# Designing a minibinder for a bacterial glycosyltransferase 2-like domain-containing protein

Target, a bacterial glycosyltransferase 2-like domain-containing protein: MTPISGLVITLNEAHNIVDCLSSMKRVCDDIVVVDSGSIDGTVELARGQGAQVIVQKPFLGDGPQRSLGLPYCRHSWVLNLDADERLEDDFVEYVKQTDLDSLGVDLVETRRRNFLGDRFTPYAGQYPDYVKRLFHKERADFKPVVAHSHVETDSSRKVPVHITHFSYRDYPDLIAKSRYSGWLARDLAESGKSLHVWQPILHGSWAFFRHYVIQAGFLAGLDGLTISLCKGLSSYLKYAHAIELRRIRKKEKA

Starting minibinder: MKYKLFYDKDGNLYLRTPDGKVFQLFKNPKSPETREYYAQFFDKDGNSDEKKTEEYYRKLYGR

The two are predicted to dock like this:
């Protein structure tokens, strides 16, 4: 078994962190938690689980926060989890049976099971969901974005072992977390591409069709329909907001 | 001691910690949002600004 360090970033994850760290201890020798200023007991709970906690204010972004934790990791192979994630038994068995250094890769991508409440669906684009969680810290690095950072490397391997992810508690939570990123709309508005008022509905309708029909969201009942509608709305809003941003910028120049 | 945020000539973004360690946060960040975000926590010279950071956290928690 190759020695592994754990890495988690946190902000007000007291309800999640004990279970997250408990699952990581099955494979990690040491765990580093980078906390962005929690006020709900997250730091105390993480320390109680034996993790080294670094409180870093301000929040520098998912990638930068994780990167600040890497020097504190004792081992070259790092397992990065979100606080709302848990290792499944097949992941643990894979790591125990595998010499990671012999794989010839810098990154092992694993599957994530995304839960809506206590319900899982493989439809509507929810599965497989490969995530970049296990990497060699001297050969790979986090992508420099404020949201949704991921590890960059020239070599990786996909392994069909699983991480449980408690993505959404219920439909209101799904809707709140399905918001498009304002920076994607800003990037599109500044891209020089032609934007037309029908593009929001075209892209939104296509995203819905892809998730609900092509990715068989209709087989997941109300969950599949609701997920697909959220994907459509997110795509619609990206384009609509990009058009709005160009109108605002034109008005400011005047 | 304060954190120091700075760019090099190639556009790479660095953070120097109070104990003198230097971390590359971004390799040539292209997003203007990245620059605008960090302006909330650092002054024009790249030094961390605790008043700005506390204001951000006050707004984040609605207080």
């Amino acid at each position: 078994m190759t020695p592994i360090s754990g890495l988690v970033i946190t902000l007000n994850e007291a309800h999640n962190i004990v279970d997250c760290l408990s699952s990581m201890k099955r494979v990690c020798d040491d765990i580093v938690v980078v906390d962005s200023g929690s006020i709900d007991g997250t730091v105390e709970l993480a320390r109680g689980q034996g993790a080294q906690v670094i409180v870093q204010k301000p929040f520098l972004g998912d990638g930068p926060q994780r990167s600040l934790g890497l020097p504190y990791c004792r081992h070259s192979w790092v397992l990065n989890l979100d606080a709302d994630e848990r290792l499944e038994d097949d992941f643990v068995e894979y790591v125990k049976q595998t010499d990671l250094d012999s794989l010839g890769v810098d990154l092992v991508e694993t599957r994530r099971r995304n839960f809506l409440g206590d319900r899982f669906t493989p439809y509507a684009g929810q599965y497989p969901d490969y995530v970049k969680r296990l990497f060699h810290k001297e050969r790979a690095d986090f992508k420099p974005v404020v949201a949704h950072s991921h590890v960059e490397t020239d070599s990786s391997r996909k392994v069909p072992v699983h991480i449980t992810h408690f993505s959404y508690r219920d439909y209101p939570d799904l809707i709140a977390k399905s918001r498009y990123s304002g920076w994607l709309a800003r990037d599109l508005a500044e891209s020089g591409k032609s934007l037309h008022v029908w593009q929001p509905i075209l892209h939104g309708s296509w995203a819905f069709f892809r998730h609900y029909v092509i990715q068989a969201g209709f087989l997941a009942g109300l969950d599949g329909l609701t997920i697909s509608l959220c994907k459509g709305l997110s795509s619609y809003l990206k384009y609509a907001h990009a058009i709005e941003l160009r109108r605002i910028r034109k008005k400011e120049k005047a | 001691m304060k954190y120091k945020l700075f760019y090099d000539k190639d556009g790479n973004l660095y953070l120097r910690t109070p104990d003198g360690k230097v971390f590359q946060l971004f390799k040539n960040p292209k997003s203007p949002e990245t620059r605008e975000y960090y302006a909330q926590f650092f002054d024009k010279d790249g030094n961390s600004d605790e008043k700005k950071t506390e204001e951000y956290y006050r707004k984040l928690y609605g207080r």

All structures and binding effects described here are computed, and however reasonable they look, none has been measured.

## 1. F23Y

The F23Y mutant ranks lower than the starting design, which remains the reference. Binder F23 lies on the third strand and rests against L68 in a target helix. Tyrosine adds a hydroxyl that may be awkward to bury beside a leucine, but the mutant cannot be placed reliably on the target, so this is an inference.

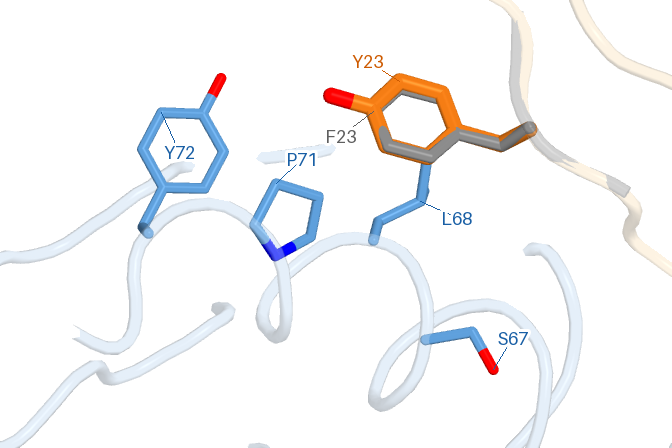
F23Y overlaid on the reference pose near target S67, L68, P71 and Y72, with the old side chain in gray, the new in orange and target residues in blue. The close-ups each come from a single predicted structure, whose polar contacts are dashed; the text follows the consensus of the predictions, so the two can differ.

## 2. Y37D

Y37D also ranks lower. From the binder's first helix, Y37 lies against target F59 and hydrogen-bonds to its backbone. Aspartate is short and charged, and probably can neither reach that backbone nor cover the nonpolar surface. The mutant's binding mode is uncertain.

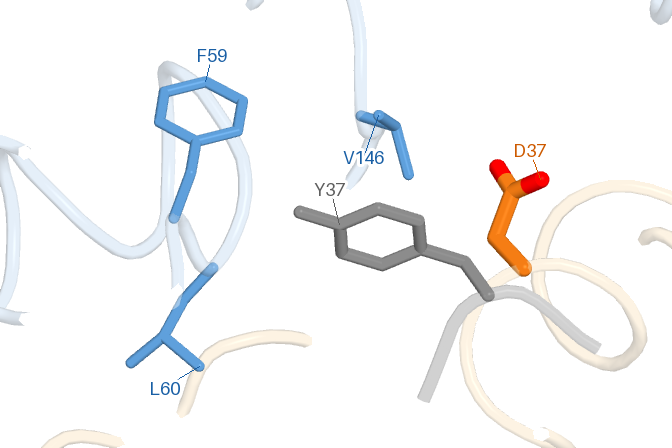
Y37D overlaid on the reference pose, with target F59, L60 and V146.

## 3. E36Q

With E36Q, the design ranks lower and has no dependable pose. Binder E36, in the first helix, only grazes target R186. Removing a negative charge near an arginine could cost some attraction, though so slight a contact explains little.

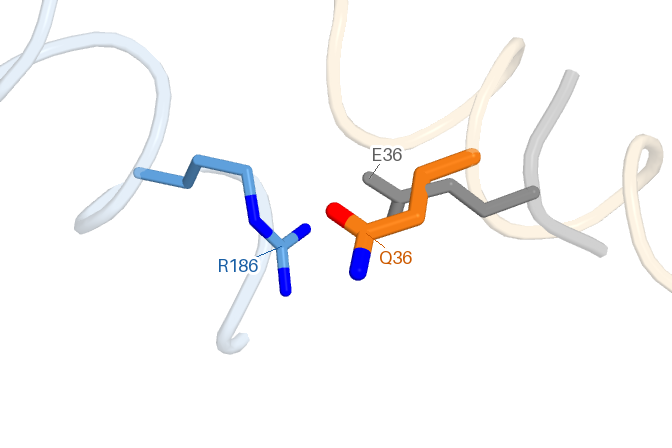
E36Q overlaid on the reference pose beside target R186.

## 4. Y57F+Y61L

The Y57F+Y61L mutant ranks below the reference. Both tyrosines sit on the binder's second helix. Y57 hydrogen-bonds to the backbone of target S36 and F59 and lies against S36, K57 and P58, while Y61 bonds to the backbone of target G37 and leans on I39. Neither replacement has a hydroxyl to serve these exposed loops. That is a plausible cost, but the pose is unresolved and the mutations cannot be judged separately.

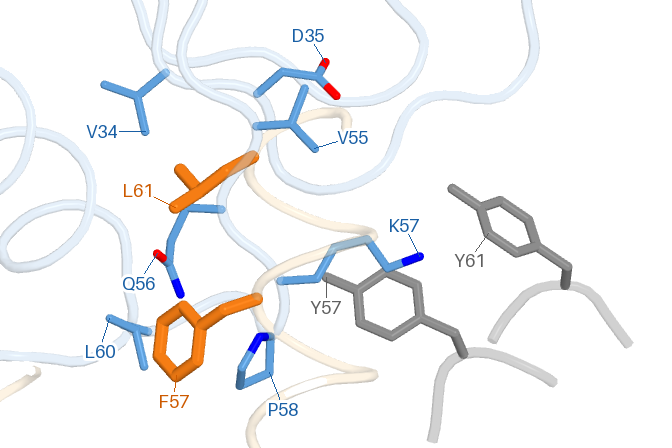
Y57F+Y61L overlaid on the reference pose, with target D35, Q56, K57, P58 and L60.

## 5. F26L+T53W

Combining F26L+T53W gives a lower rank. Binder F26, on the third strand, contacts target P64, P144 and V145, and binder T53, on the second helix, meets target P58. Leucine offers less surface, while tryptophan demands much more room than threonine. Without a trustworthy pose, it is unclear which matters.

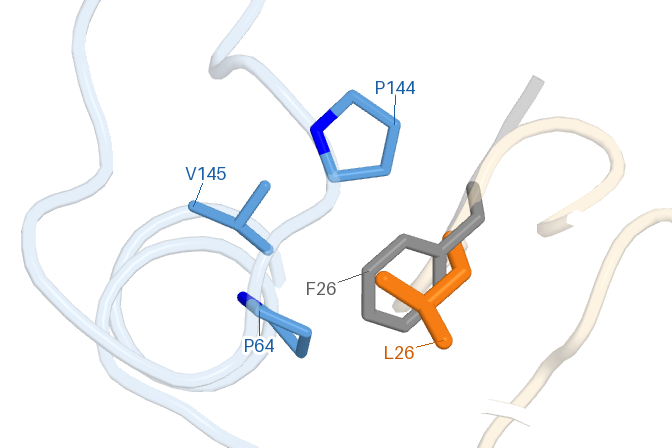
F26L overlaid on the reference pose among target P64, P144 and V145.

## 6. F42Y+Y61W

F42Y+Y61W ranks lower, again with an uncertain placement. Binder F42 is a loop residue that just brushes target L60, whereas binder Y61 bonds to the target's G37 backbone. Tryptophan can donate a hydrogen bond, but from a different point on a larger ring, so it may miss that partner. The added hydroxyl at position 42 could also contribute.

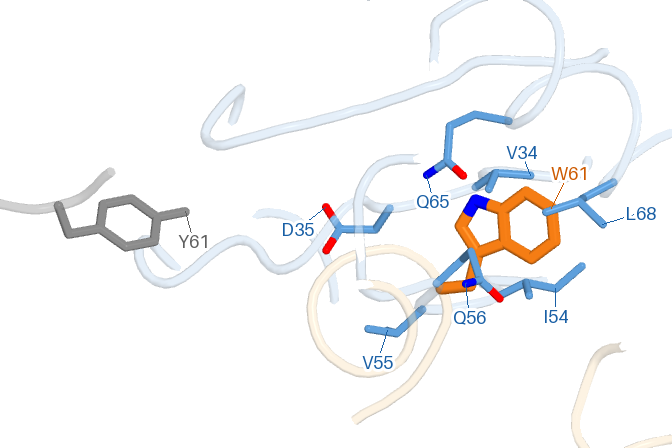
Y61W overlaid on the reference pose, with target V34, D35, V55, Q56 and L68.

## 7. F23R

Arginine at position 23, F23R, ranks lower than the reference. It puts a flexible, charged side chain where the binder's ring meets target L68, and no reliable pose emerges. Together with F23Y, this suggests that the site prefers a wholly nonpolar partner.

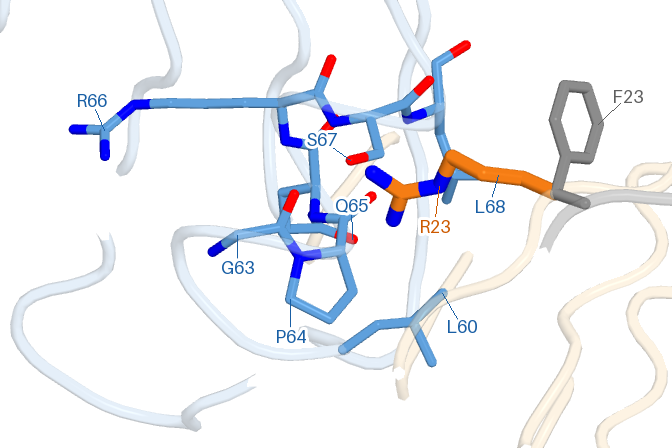
F23R overlaid on the reference pose near target P64, R66, S67 and L68.

## 8. F23Q+Y37D

The pair F23Q+Y37D ranks lower too. It removes the binder's rings from both target L68 and target F59, and the placement is doubtful. Because Y37D is unfavorable alone, the result says little about glutamine at position 23.

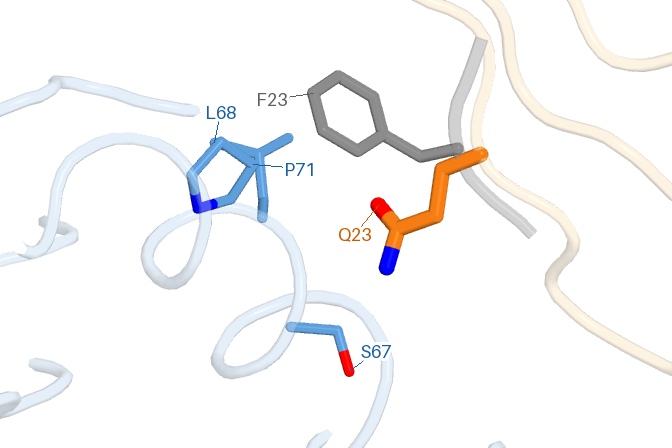
F23Q with target S67, L68 and P71.

## 9. D10K+D19N

D10K+D19N ranks higher and becomes the reference. Neither of these binder loop aspartates has a lasting target contact. K10 still has none, N19 lightly touches target S67 and P71, and binder F26 gains contact with target V146. Making the binder less negative may help, or the neutral amide may approach the target helix more easily, but neither mutation is tested alone.

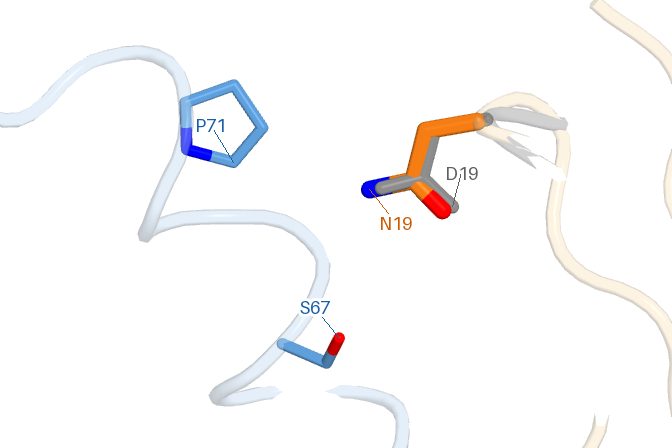
D19N near target S67 and P71, with the earlier binder overlaid on the new pose.

## 10. Y3Q+Q24L+F26D

The triple mutant Y3Q+Q24L+F26D ranks far higher and is carried forward as the reference. In a binder loop, Q3 keeps the tyrosine's hydrogen bond to target Q56 and its contact with L60, but no longer packs against Q56. On the third strand, Q24 only skims target P144 and V145, whereas L24 settles against V145, a good nonpolar match. D26 gives up the phenylalanine's contact with target V146 and lies at the edge of W183.

Elsewhere, binder T17 meets target P64, binder P18 meets target L68, and binder N19 hydrogen-bonds to the target's S67 backbone. The salt bridge from binder E54 to target K57 disappears, as does binder Y57's contact with target G37. Closer seating against the target helix may explain the gain, which belongs to the mutations as a group.

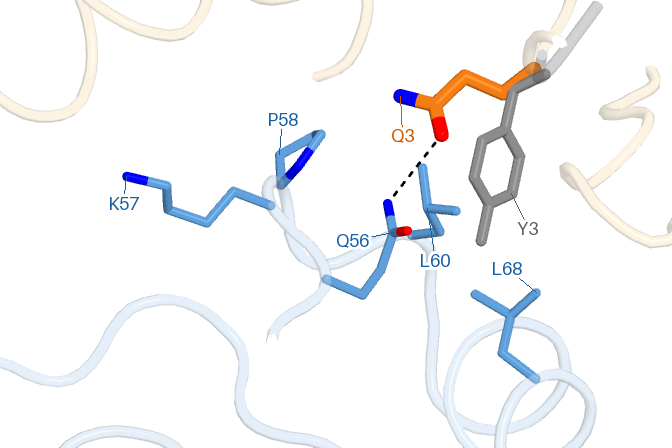
Y3Q with target Q56, K57, P58, L60 and L68.

## 11. T17Y

T17Y ranks far lower, and the reference stands. Binder T17, on the second strand, rests on target P64. Tyrosine keeps that contact, adds a hydrogen bond to the P64 backbone and reaches target L68. However, the binder shifts, and its L15, P18 and N19 lose their contacts with target P64, L68 and S67, respectively. New interactions, including a salt bridge from binder E33 to target R249, do not compensate. The large ring probably displaces its neighbors from the helix.

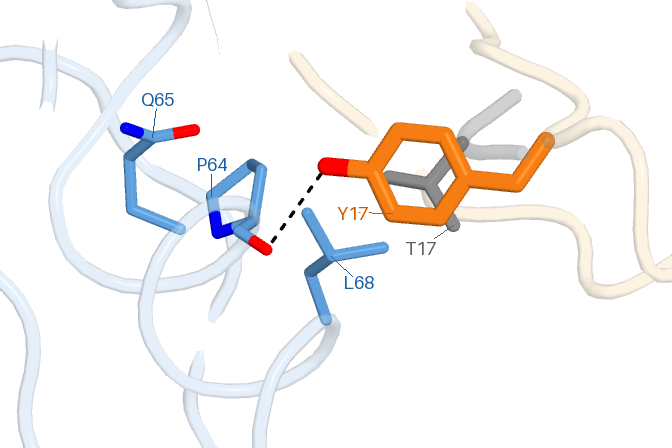
T17Y with target P64, Q65 and L68.

## 12. K21M+T53Q

A lower rank follows K21M+T53Q. On the binder's third strand, K21 forms a salt bridge with target D141; uncharged methionine instead lies against target P71 and Y72. Q53 has only a glancing contact with target K57 and P58, where threonine packs. The pose shifts, bringing binder F23 onto target L68 and P71, while binder L15, T17 and P18 lose their contacts with that helix. Either mutation could be responsible.

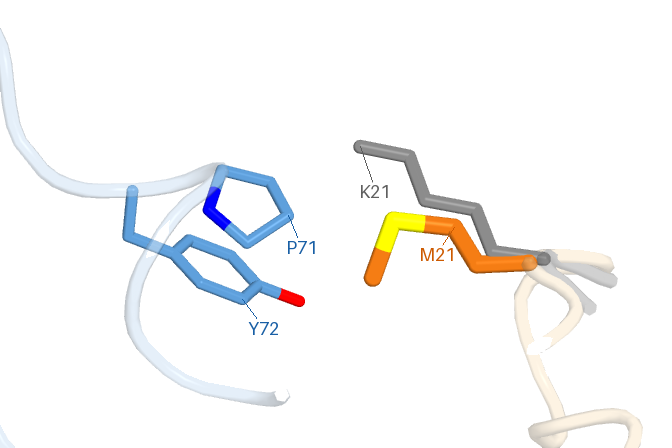
K21M near target P71 and Y72, with the earlier binder overlaid on the new pose.

## 13. Y57E

The single mutation Y57E ranks lower. Glutamate forms a salt bridge with target K57, but gives up the tyrosine's hydrogen bond to the target's S36 backbone and its packing on P58. Binder T53 also loses touch with target K57. A charge pair here seems to be worth less than a ring with a well-placed hydroxyl.

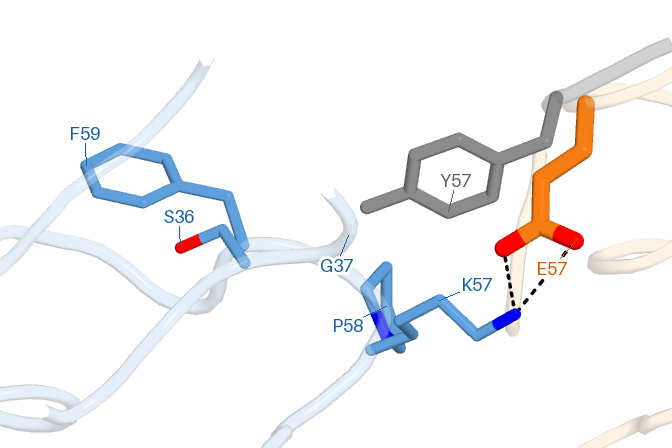
Y57E with target S36, G37, K57, P58 and F59.

## 14. F23Q+S31L+F41M

F23Q+S31L+F41M ranks far below the reference. By now, binder F23 lies across target G63, P64 and S67; glutamine contacts L68 instead. Binder loop residue 31 loses its faint contact with target R186, while M41, in the first helix, still meets target P58. The binder shifts, its L25 moving onto target L60 and P64 as its L15, T17 and P18 lose their helix contacts. Losing the ring at position 23 is a plausible cause, consistent with the earlier mutants, though it is not isolated here.

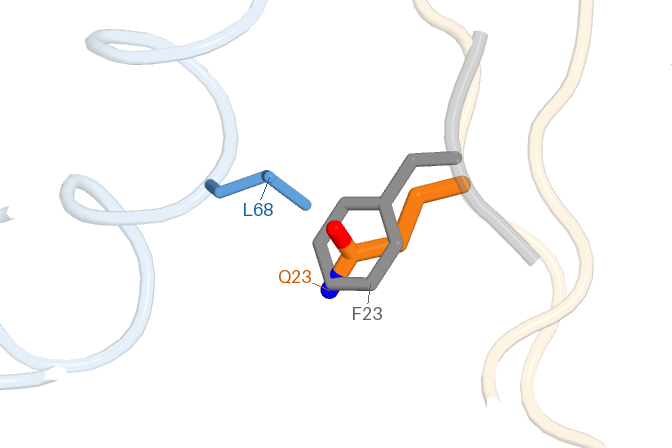
F23Q beside target L68, with the earlier binder overlaid on the new pose.

## 15. K30W+Y38N

With K30W+Y38N, the rank is far lower. In the reference, binder loop residue K30 grazes target E190, and Y38, in the first helix, hydrogen-bonds to the backbone of target L60. The mutant adopts a different pose in which W30 bonds to that backbone and N38 has no lasting contact. The bulky tryptophan may favor this rearrangement, but the pair alone cannot establish that.

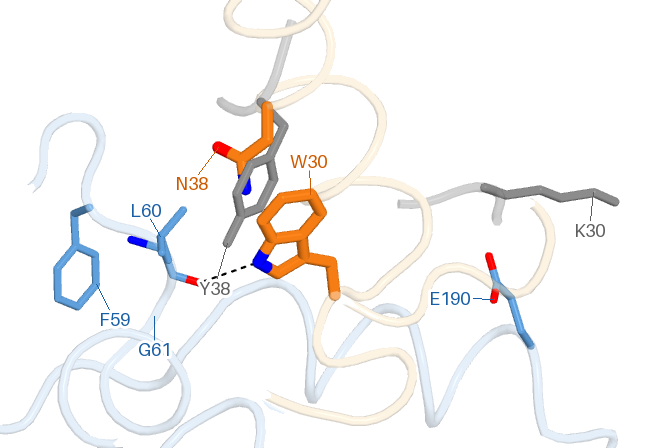
K30W+Y38N with target F59, L60, G61 and E190.

## 16. Y38S

Y38S ranks about level with the reference and is not kept. Serine loses the bond to the target's L60 backbone, and binder Y61 loses its bond to target G37. In exchange, binder F41 and F42 close onto target L60, and binder P29 meets target E190. This packing may offset the losses. Tyrosine 38 is thus replaceable, so its removal alone is unlikely to explain the previous mutant.

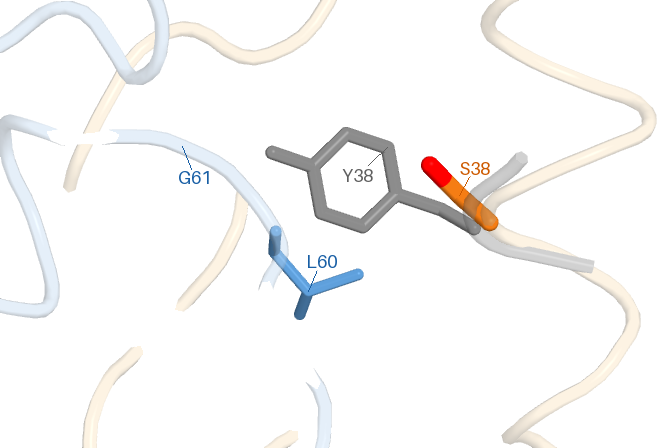
Y38S with target L60 and G61.

## 17. D49S

D49S ranks higher, making this mutant the reference. The position lies in a binder loop, and neither residue has a persistent target contact. The contacts do not explain the gain; an effect on loop shape or overall charge is possible.

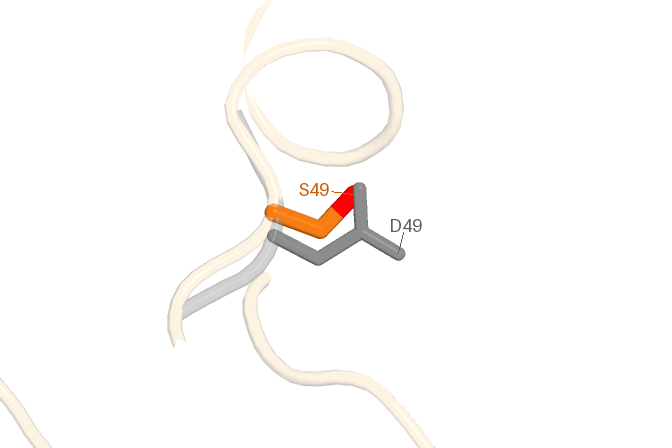
D49S, with no target residue near enough to be shown.

## 18. Y3N+P32Q+Y61F, with position 3 already Q: Q3N+P32Q+Y61F

The Q3N+P32Q+Y61F mutant ranks far lower and is set aside. The shorter N3 only brushes target Q56 and L60, where Q3 packs on L60. In the binder's first helix, Q32 loses the proline's contact with target R186. F61 still leans on target I39 but, lacking a hydroxyl, forfeits hydrogen bonds to target N12 and the G37 backbone. Binder D26 takes over from E33 as the salt-bridge partner of target R186, and binder L24 and K27 reach target W183. Each mutation weakens a contact, so all may contribute.

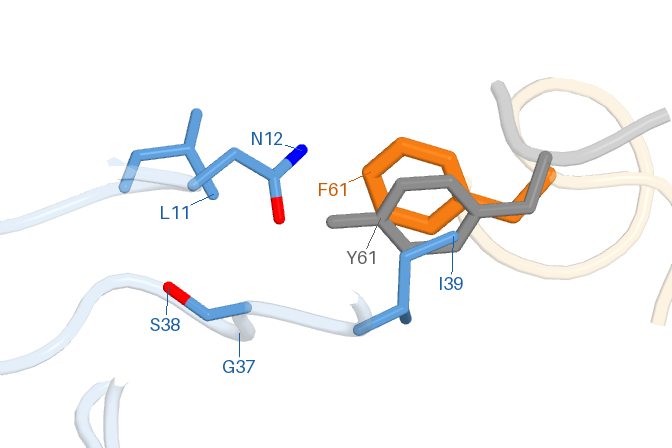
Y61F with target L11, N12, G37, S38 and I39.

## What the predictions favor

The best design carries Y3Q+D10K+D19N+Q24L+F26D+D49S. It ranks far higher than the start, and its interface is predicted with confidence.

Final sequence: MKQKLFYDKKGNLYLRTPNGKVFLLDKNPKSPETREYYAQFFDKDGNSSEKKTEEYYRKLYGR

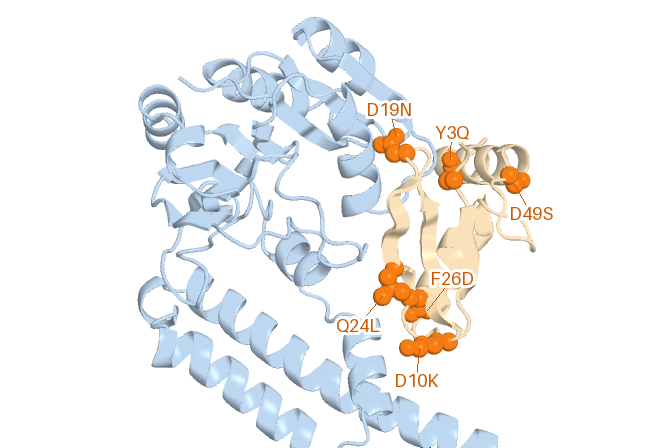
The final complex, with the target in pale blue, the binder in pale orange and side chains that differ from the start as orange spheres.

Against the target helix spanning G63 to L68, the predictions favor a close, largely nonpolar fit from binder L15, a compact T17, P18 and F23. Polar partners border this patch: binder N19 bonds to the target's S67 backbone, and binder K21 bonds to S67 and pairs with target D141. Next to it, binder L24 makes backbone hydrogen bonds with target P144 and V146, and binder L25 rests on V146.

The target's loops favor tyrosines, which combine a ring with a hydroxyl. Binder Y37 bonds to the backbone of target F59, Y57 to that of target S36, and Y61 to target N12 and G37, although Y61 is only ever changed alongside other residues. Binder F41, T53 and Y57 cover target P58, while binder P32 and the acidic E33 meet target R186. Binder position 38 tolerates serine, and the retained mutations at 10, 19, 26 and 49 are not all direct packing partners, so positions outside the core deserve testing too.

The predictions disfavor a bulky ring at binder position 17, polar replacements for F23, and acids in place of Y37 or Y57. Above all, they favor preserving the fit along the target helix, since new contacts repeatedly fail to make up for disturbing it.